Biochemist: The target is an acyl-CoA thioesterase from Hymenobacter.

Target sequence: MSESASASFRFARLLTVVEADIDELNHVNNVQYVRFVQDTAAAHWQAAFPAGEREQYIWVVLEHRVRYHKPAFLGEELRCTTWIGEVRGAQSQRFVRIERAADGVLLCEAETQWVLLDPSTQRPKRVTPEVEQRLRVAKW

Starting minibinder: MILRILRYGDFEFTSSRDEEGRLRVVARVDPSMKVHFVVSGDILSYRYTTPDGDQYYVEIPKTFESEEELLRALNRILRRLRRLYFER

In silico complex, binder last:
Amino acid sequence: MSESASASFRFARLLTVVEADIDELNHVNNVQYVRFVQDTAAAHWQAAFPAGEREQYIWVVLEHRVRYHKPAFLGEELRCTTWIGEVRGAQSQRFVRIERAADGVLLCEAETQWVLLDPSTQRPKRVTPEVEQRLRVAKW
Amino acid sequence: MILRILRYGDFEFTSSRDEEGRLRVVARVDPSMKVHFVVSGDILSYRYTTPDGDQYYVEIPKTFESEEELLRALNRILRRLRRLYFER
């Protein structure tokens, strides 16, 4: 899988695994990884766009593709890193890697297709070059 | 280790170099938010904790040709963070 050379901007958030994340097998529930994936995407969007600007857009998920590699356990710190892949029309491909912060081990990785909607019409809205650039590079 | 205190744009920066020669810069966007920058090779990175307690880390592949170019970039980043978290 090739990634665009313009996918250079990387955003990460840190989280600590809490008891609510743990299933009966004593590791992070697979569904919780999807929540981590979605929360990481949301954090990046909110860090890239001020609240007033964000009200012009709604993002919805078309598809998550998630691969689970290694378990994570109670109390571990995870680094959730995200970046943008291909952008086509109203769709944006997003990658998330979830790693154990202590040793860099890959725990989970995801590819998500997001669709941009206009909040007033609820119809797909083209991802403009300006929106794409803000998500790809820190142009400040 | 030598600490330098610099004002540029809207902010005061405290900079130093570590034993590996990496430039480390710290500034406050607000009394409640300190931002830590590291310049290492061709990467500028920074980390901060949001008012809600979320810890974020950002990497930007970028080189700087001068100290002034770097300070402009840091100032722009800090102004954006101030706008995001502390202005309405």
């Amino acid at each position: 899988m090739s990634e665009s050379a313009s996918a250079s901007f990387r955003f990460a958030r840190l989280l600590t695994v809490v008891e609510a994340d743990i299933d009966e097998l004593n590791h992070v529930n697979n569904v919780q990884y999807v929540r981590f994936v979605q929360d990481t995407a949301a954090a990046h969007w909110q860090a890239a766009f001020p609240a007033g600007e964000r009200e012009q857009y709604i993002w919805v998920v078309l598809e998550h593709r998630v691969r689970y590699h290694k378990p994570a356990f109670l109390g571990e710190e995870l680094r959730c890193t995200t970046w943008i892949g291909e952008v086509r029309g109203a769709q944006s491909q997003r990658f998330v890697r979830i790693e154990r912060a202590a040793d860099g081990v890959l725990l989970c990785e995801a590819e998500t297709q997001w669709v941009l909607l206009d909040p007033s019409t609820q119809r797909p809205k083209r991802v403009t070059p300006e929106v794409e650039q803000r998500l790809r590079v820190a142009k400040w | 280790m030598i600490l330098r205190i610099l004002r540029y744009g809207d902010f005061e920066f405290t900079s130093s170099r570590d034993e590996e020669g990496r430039l480390r810069v710290v500034a406050r966007v607000d009394p409640s938010m300190k931002v830590h920058f590291v310049v290492s090779g061709d990467i500028l990175s920074y980390r901060y904790t949001t008012p809600d307690g979320d810890q974020y880390y950002v990497e930007i592949p970028k080189t700087f040709e001068s100290e002034e170019e770097l300070l402009r970039a840091l100032n722009r980043i800090l102004r954006r963070l101030r706008r995001l978290y502390f202005e309405r």

Structural biologist: All structures here are computed, and each effect reflects how a model rates the predicted interface rather than any measurement.

Biochemist: What does Y57E do, in the binder's sixth strand?

Structural biologist: The predicted effect is positive, and the variant becomes the current lead. Tyr57 rests on the target's Ala12 and makes a backbone hydrogen bond with it. Glu57 keeps that bond, lies against the target's Leu14 and forms a salt bridge with its Arg79. Pairing with that nearby positive charge probably accounts for the gain.

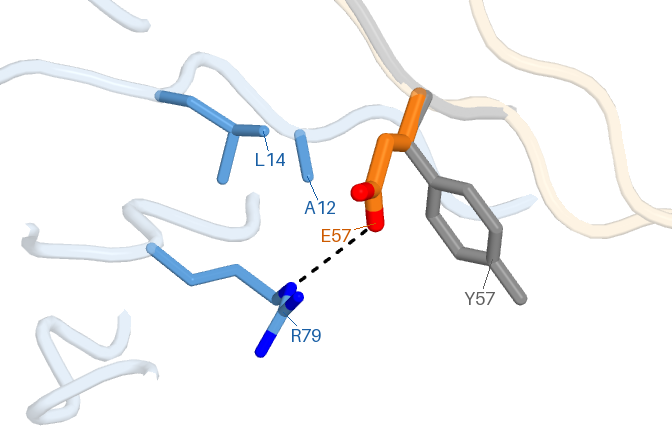
Y57E, with the old side chain in gray, the new one in orange and the target's Ala12, Leu14 and Arg79 in blue. Only one of the repeated predictions is pictured each time, with dashes for its possible hydrogen bonds; some don't hold up in repeat predictions, and the text doesn't count them.

Biochemist: How about Y56K+Y85F, in that strand and the helix?

Structural biologist: It ranks far worse. Tyr56 nestles against the target's Phe11, Arg13 and Ala43, while Tyr85 has no consistent contact. With both swaps, the model cannot place the binder reliably. I suspect the lost ring at 56, but this pair cannot separate the two.

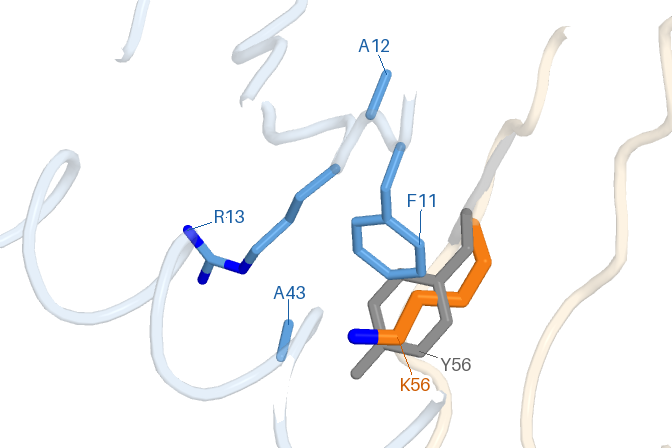
Y56K overlaid on the earlier design's pose, with the target's Phe11, Ala12, Arg13 and Ala43.

Biochemist: And R80H, in the helix?

Structural biologist: That is a much better predicted binder, and it takes over as the current lead. Like the arginine, His80 hydrogen-bonds to the backbone of the target's Ala47 and leans on its Trp140, but it also touches Ala48 there. The binder's Arg83 now meets the target's Pro50 too. A compact polar ring seems to fit this spot more snugly than a long, flexible chain.

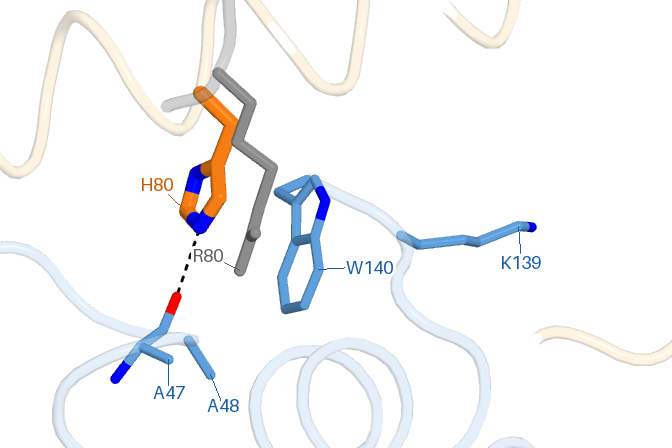
R80H beside the target's Ala47, Ala48, Lys139 and Trp140.

Biochemist: What happens with H80G?

Structural biologist: It is predicted to be strongly deleterious. Gly80 only grazes the target's Trp140, the links to its Ala47 and Ala48 vanish, and the binder's Arg83 leaves the target's Pro50. Glycine has no side chain to fill the space, and it may also loosen the helix.

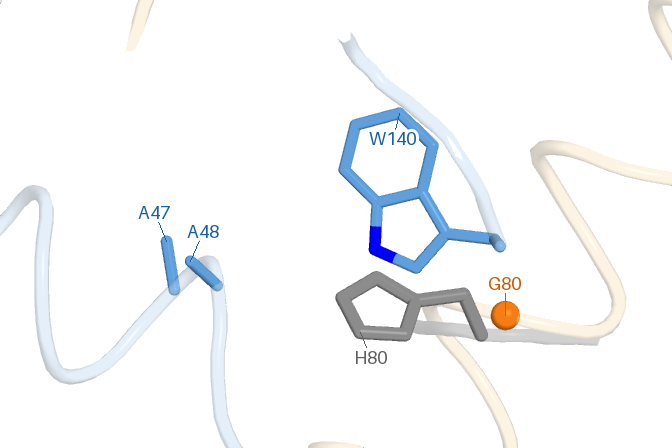
H80G with the target's Ala47, Ala48 and Trp140.

Biochemist: Where does I43L, in the fifth strand, come out?

Structural biologist: It ranks about the same, so the current lead stands. Neither residue has a lasting contact with the target, and trading one hydrophobic isomer for another changes little.

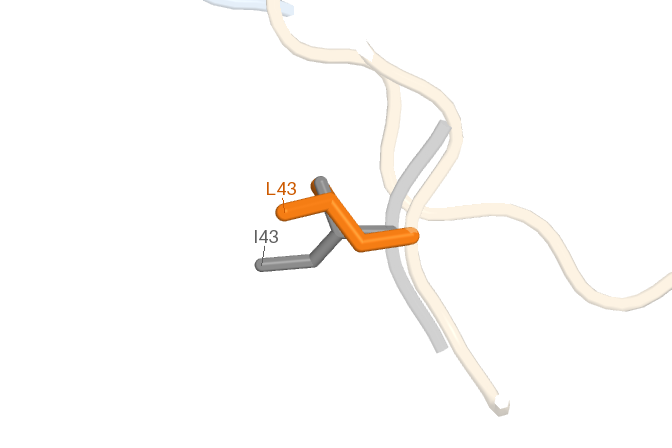
I43L, with no target residue near enough to draw.

Biochemist: What about L84Y, in the helix?

Structural biologist: The predicted effect is strongly negative. Leu84 sits against the target's Ala47 and Pro50. Tyr84 keeps Pro50 but trades Ala47 for the target's Gln46, hydrogen-bonding to that residue's backbone and to Arg54. Meanwhile the binder's His80 loses the target's Ala48, and Glu57 loses the target's Leu14. The bulky ring may nudge the binder out of position, at a cost the new hydrogen bonds do not repay.

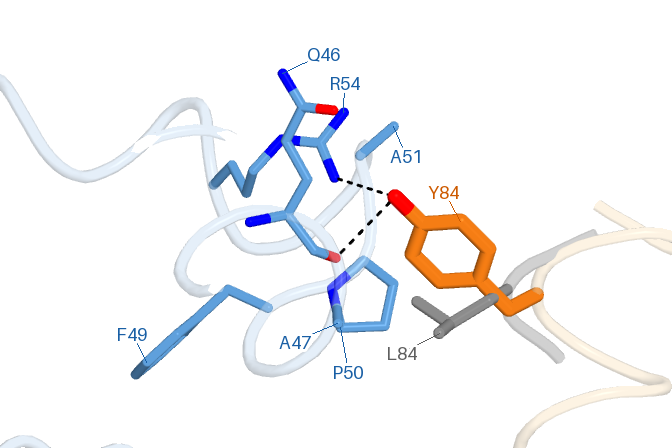
L84Y among the target's Gln46, Ala47, Pro50 and Arg54.

Biochemist: How does Y46F+L84V fare, in the fifth strand and the helix?

Structural biologist: It ranks better and is the current lead from here. The binder's Tyr46 only brushes the target's Trp140, whereas Phe46, lacking the hydroxyl, settles against it. Val84 keeps leucine's contacts with the target's Ala47 and Pro50 using a smaller side chain. Closer aromatic packing or an easier fit at 84 could explain the gain, and neither swap can take the credit alone.

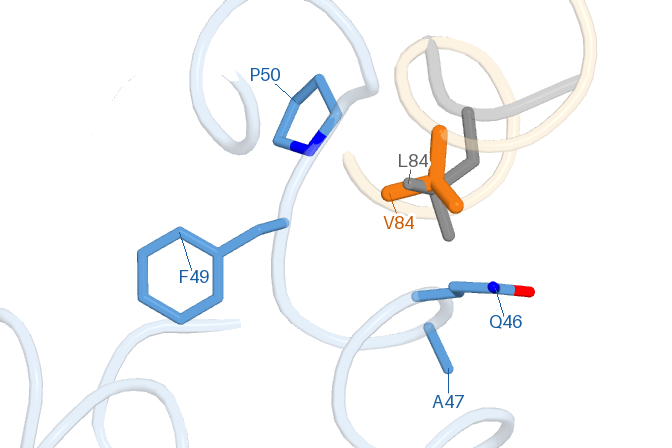
L84V near the target's Gln46, Ala47, Phe49 and Pro50.

Biochemist: Then R76V, earlier in the helix?

Structural biologist: It is predicted to be neutral and is not kept. Arg76 lies along the target's Trp140, which the shorter valine hardly reaches, while the binder's Ile60 picks up the target's Ala138. Either the arginine's contact is worth little or the changes offset each other.

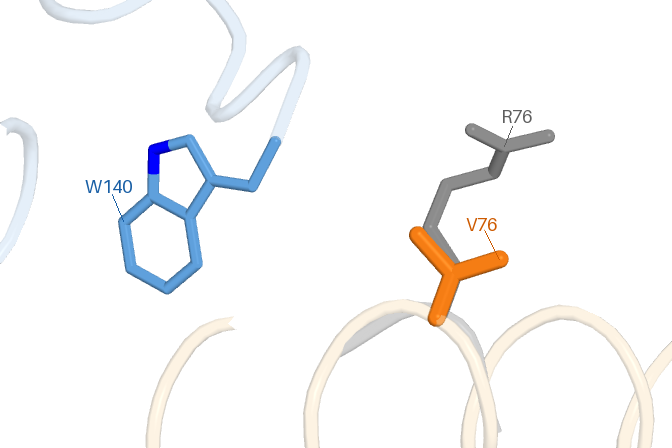
R76V next to the target's Trp140.

Biochemist: What comes of P61N+V84E, in the sixth strand and the helix?

Structural biologist: This is a much poorer predicted binder. Pro61 touches the target's Ala7 and Ser8; Asn61 keeps only Ser8, adding a backbone hydrogen bond to it. Glu84 gives up the target's Ala47 and Pro50 for a salt bridge with its Arg54. Small gains appear at the binder's Ile60 and Ile77, but His80 loses the target's Ala48, and Arg83 loses both the target's Pro50 and a salt bridge to its Glu53. Charge at a nonpolar spot is the likelier cause, though the swaps are not separated.

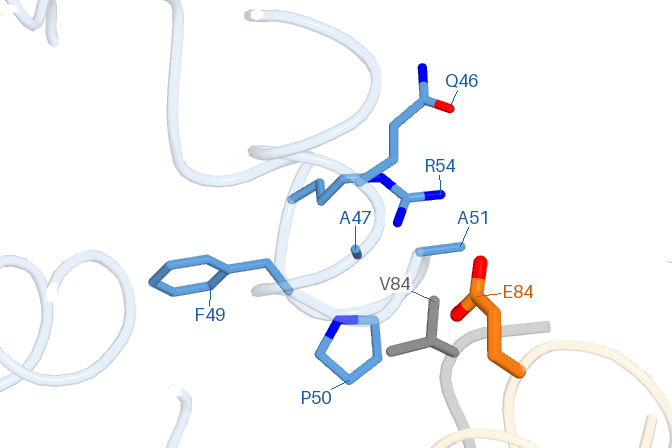
V84E with the target's Ala47, Pro50 and Arg54.

Biochemist: What is the effect of H80I?

Structural biologist: The variant ranks far worse. Ile80 touches the target's Lys139 and Trp140 but lets go of its Ala48, and the side chain cannot hydrogen-bond to the backbone of Ala47. The binder's Ile60 gains the target's Trp140, while Glu57 slips off the target's Leu14. Since arginine also makes that hydrogen bond yet trails histidine, the site appears to want both a donor and the ring's shape.

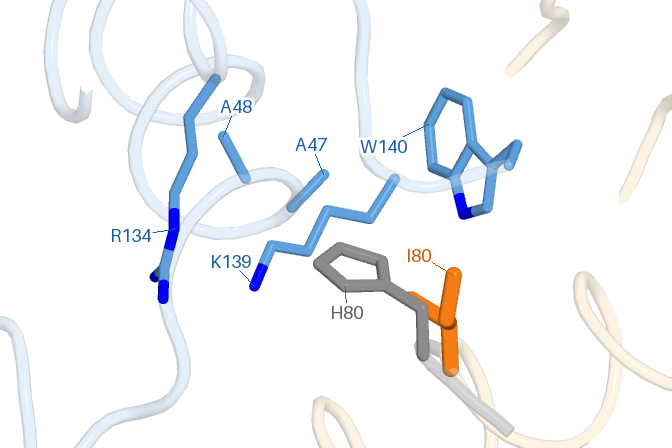
H80I amid the target's Ala47, Ala48, Lys139 and Trp140.

Biochemist: And Y56K by itself?

Structural biologist: It is predicted to be highly deleterious. Again no dependable pose emerges, so this swap is enough without Y85F. Lysine probably cannot replace the flat ring against the target's Phe11 and Ala43, and it would bring a positive charge close to the target's Arg13.

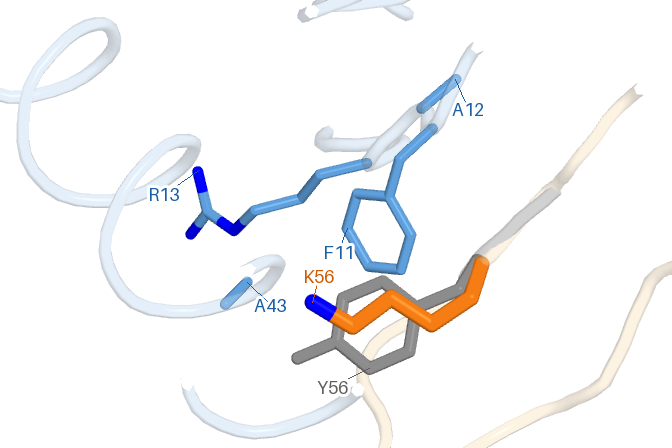
Y56K superimposed on the earlier design's pose, beside the target's Phe11, Arg13 and Ala43.

Biochemist: What does H36Y do, in the fourth strand?

Structural biologist: The predicted effect is negligible, and the current lead stays. Neither ring engages the target consistently. The binder's Ile60 adds a contact with the target's Ala138, to no evident benefit.

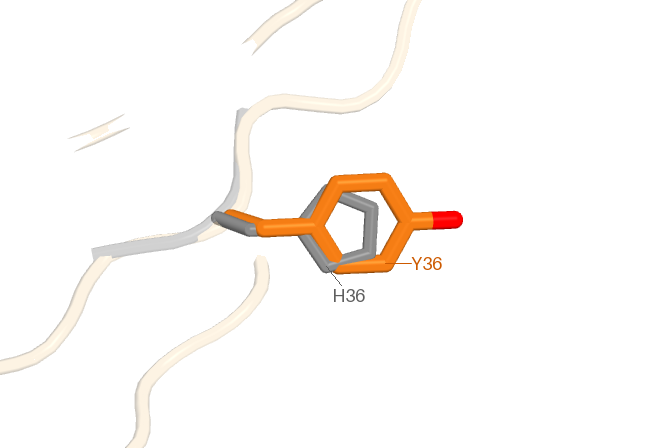
H36Y, with no target residue close enough to show.

Biochemist: How about L81K, in the helix?

Structural biologist: It makes a far poorer predicted binder. Leu81 just skims the target's Trp140, whereas Lys81 lies against it. The binder's Ile77 also gains that tryptophan, and Ile60 gains the target's Ala138, so the contacts do not explain the drop. Perhaps leucine helps hold the helix against the binder's own sheet, where a charge would be costly.

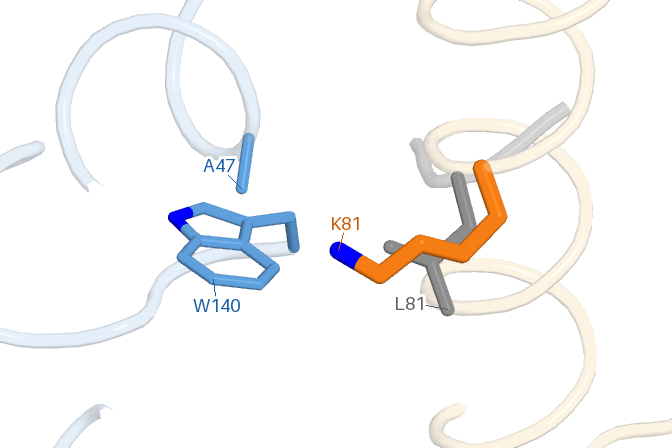
L81K near the target's Ala47 and Trp140.

Biochemist: What about Y56W+I60F, both in the sixth strand?

Structural biologist: Together their predicted effect is sharply negative. Trp56 keeps tyrosine's partners on the target, Phe11, Arg13 and Ala43, and adds Ala47. Phe60 keeps isoleucine's contact with the target's Val137 and adds its Phe9. Those gains offer no explanation. The larger rings may crowd the paired strands, but I cannot say which swap is responsible.

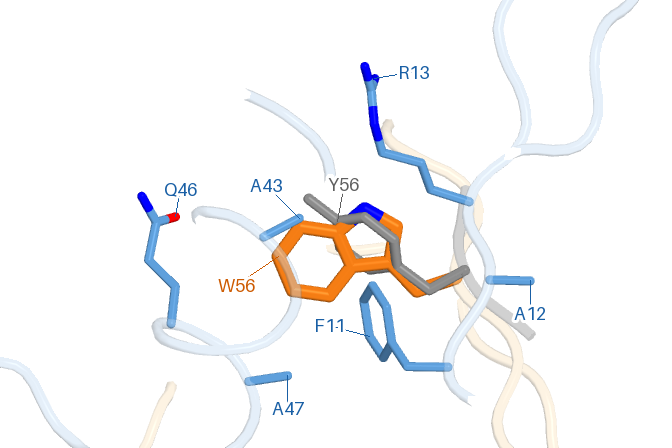
Y56W against the target's Phe11, Arg13, Ala43 and Ala47.

Biochemist: And I60Q+I77R, in that strand and the helix?

Structural biologist: The pair ranks level with the current lead and is not carried forward. Position 60 shifts from the target's Val137 to its Phe9, and position 77 goes from a faint touch on the target's Trp140 to no regular contact. Both sites seem to tolerate polar side chains, at least in combination.

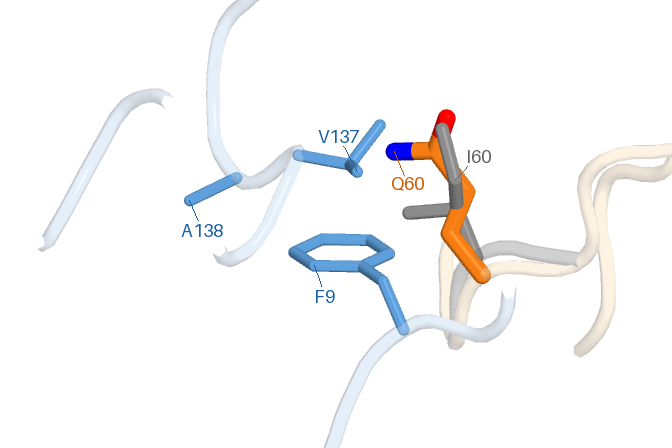
I60Q with the target's Phe9, Val137 and Ala138.

Biochemist: How does V58I, in the same strand, compare?

Structural biologist: It is neither a better nor a poorer predicted binder, so valine stays. Val58 rests on the target's Phe11, and Ile58 reaches its Phe9 as well. Both are branched, nonpolar residues suited to a strand, and the extra carbon apparently fits without adding much.

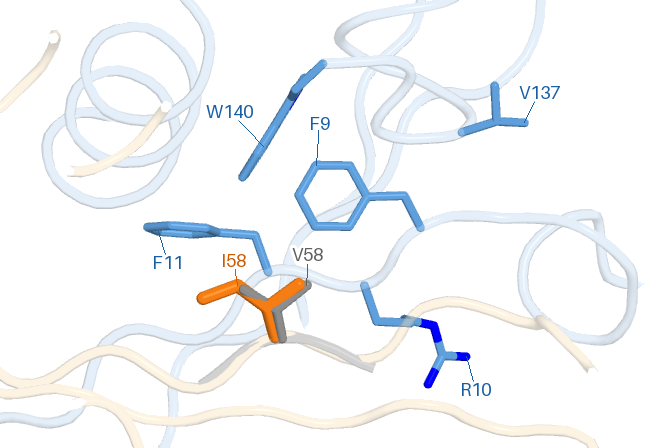
V58I beside the target's Phe9 and Phe11.

Biochemist: What happens with V84I?

Structural biologist: That swap is predicted to be neutral, leaving the current lead in place. Ile84 holds valine's contacts with the target's Ala47 and Pro50 and extends to its Phe49. This patch seems to accept aliphatic side chains of modest size, in contrast to tyrosine.

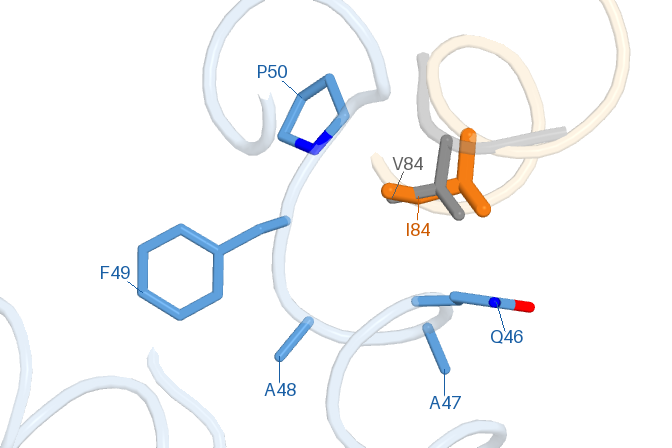
V84I with the target's Ala47, Phe49 and Pro50.

Biochemist: And P61S?

Structural biologist: It ranks about the same and is not adopted. Ser61 loses the target's Ala7 but stays on its Ser8 and gains a backbone hydrogen bond there, plausibly because serine has the amide hydrogen that proline lacks. The binder's Arg83 also moves away from the like charge of the target's Arg134. Asn61 makes the same contacts as serine, which adds to the suspicion that V84E drives the earlier pair's decline.

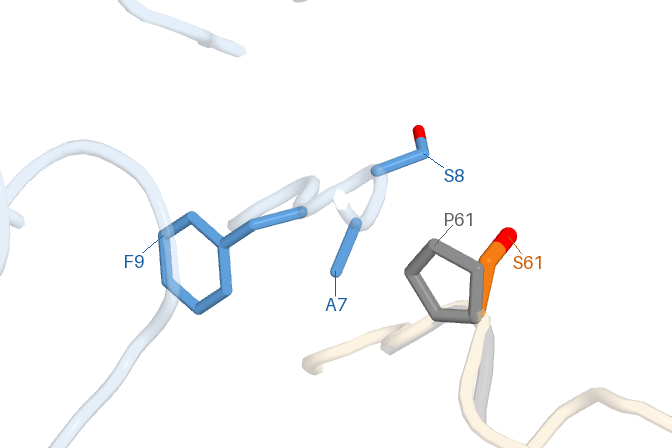
P61S alongside the target's Ala7, Ser8 and Phe9.

Biochemist: What does R83N do, in the helix?

Structural biologist: The predicted effect is close to nil, so arginine remains. Arg83 touches the target's Pro50 and forms a salt bridge with its Glu53, but also sits near its positively charged Arg134. Asn83 keeps only Pro50. Losing an attraction and a repulsion together may roughly cancel out.

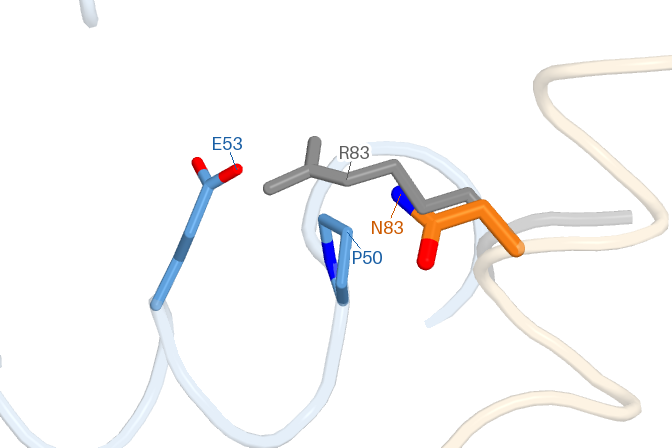
R83N next to the target's Pro50 and Glu53.

Biochemist: Which design comes out best overall?

Structural biologist: The one carrying Y46F+Y57E+R80H+L84V. It is a far better predicted binder than the starting design, and its interface is modelled with confidence.

Final sequence: MILRILRYGDFEFTSSRDEEGRLRVVARVDPSMKVHFVVSGDILSFRYTTPDGDQYEVEIPKTFESEEELLRALNRILRHLRRVYFER

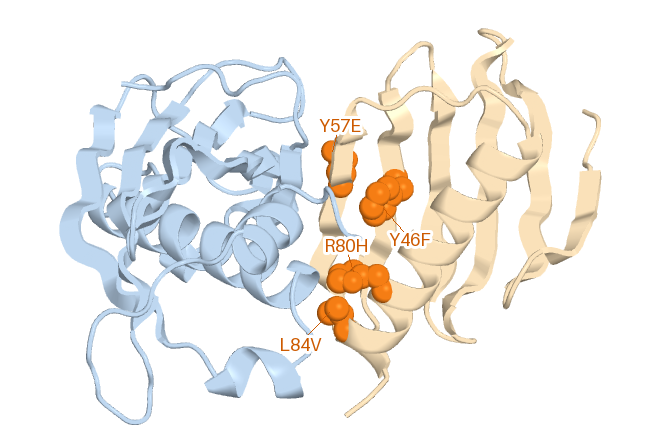
The whole final complex, with the target in pale blue, the binder in pale orange and the side chains that differ from the start as orange spheres.

Biochemist: So what does this target want from a binder?

Structural biologist: The predictions favor a strand that pairs with the target's own, through backbone hydrogen bonds from the binder's Gln55, Glu57 and Glu59 to the target's Leu14, Ala12 and Arg10. Along it, they favor tyrosine at 56 against the target's Phe11, Arg13 and Ala43, an acid at 57 facing the target's Arg79, and valine or isoleucine at 58.

On the helix, they favor histidine at 80, linking the backbone of the target's Ala47 to its Trp140, and valine or isoleucine at 84 over the target's Ala47 and Pro50. Phenylalanine at binder position 46 also meets that tryptophan, though its benefit is seen only together with Val84. Binder positions 36, 43, 61, 76 and 83 look more forgiving.

The predictions argue against lysine at 56 or 81, glycine or isoleucine at 80, and tyrosine or, less certainly, glutamate at 84, as well as enlarging 56 and 60 together. Added contacts alone are a poor guide here, since several variants gain them and still rank far worse.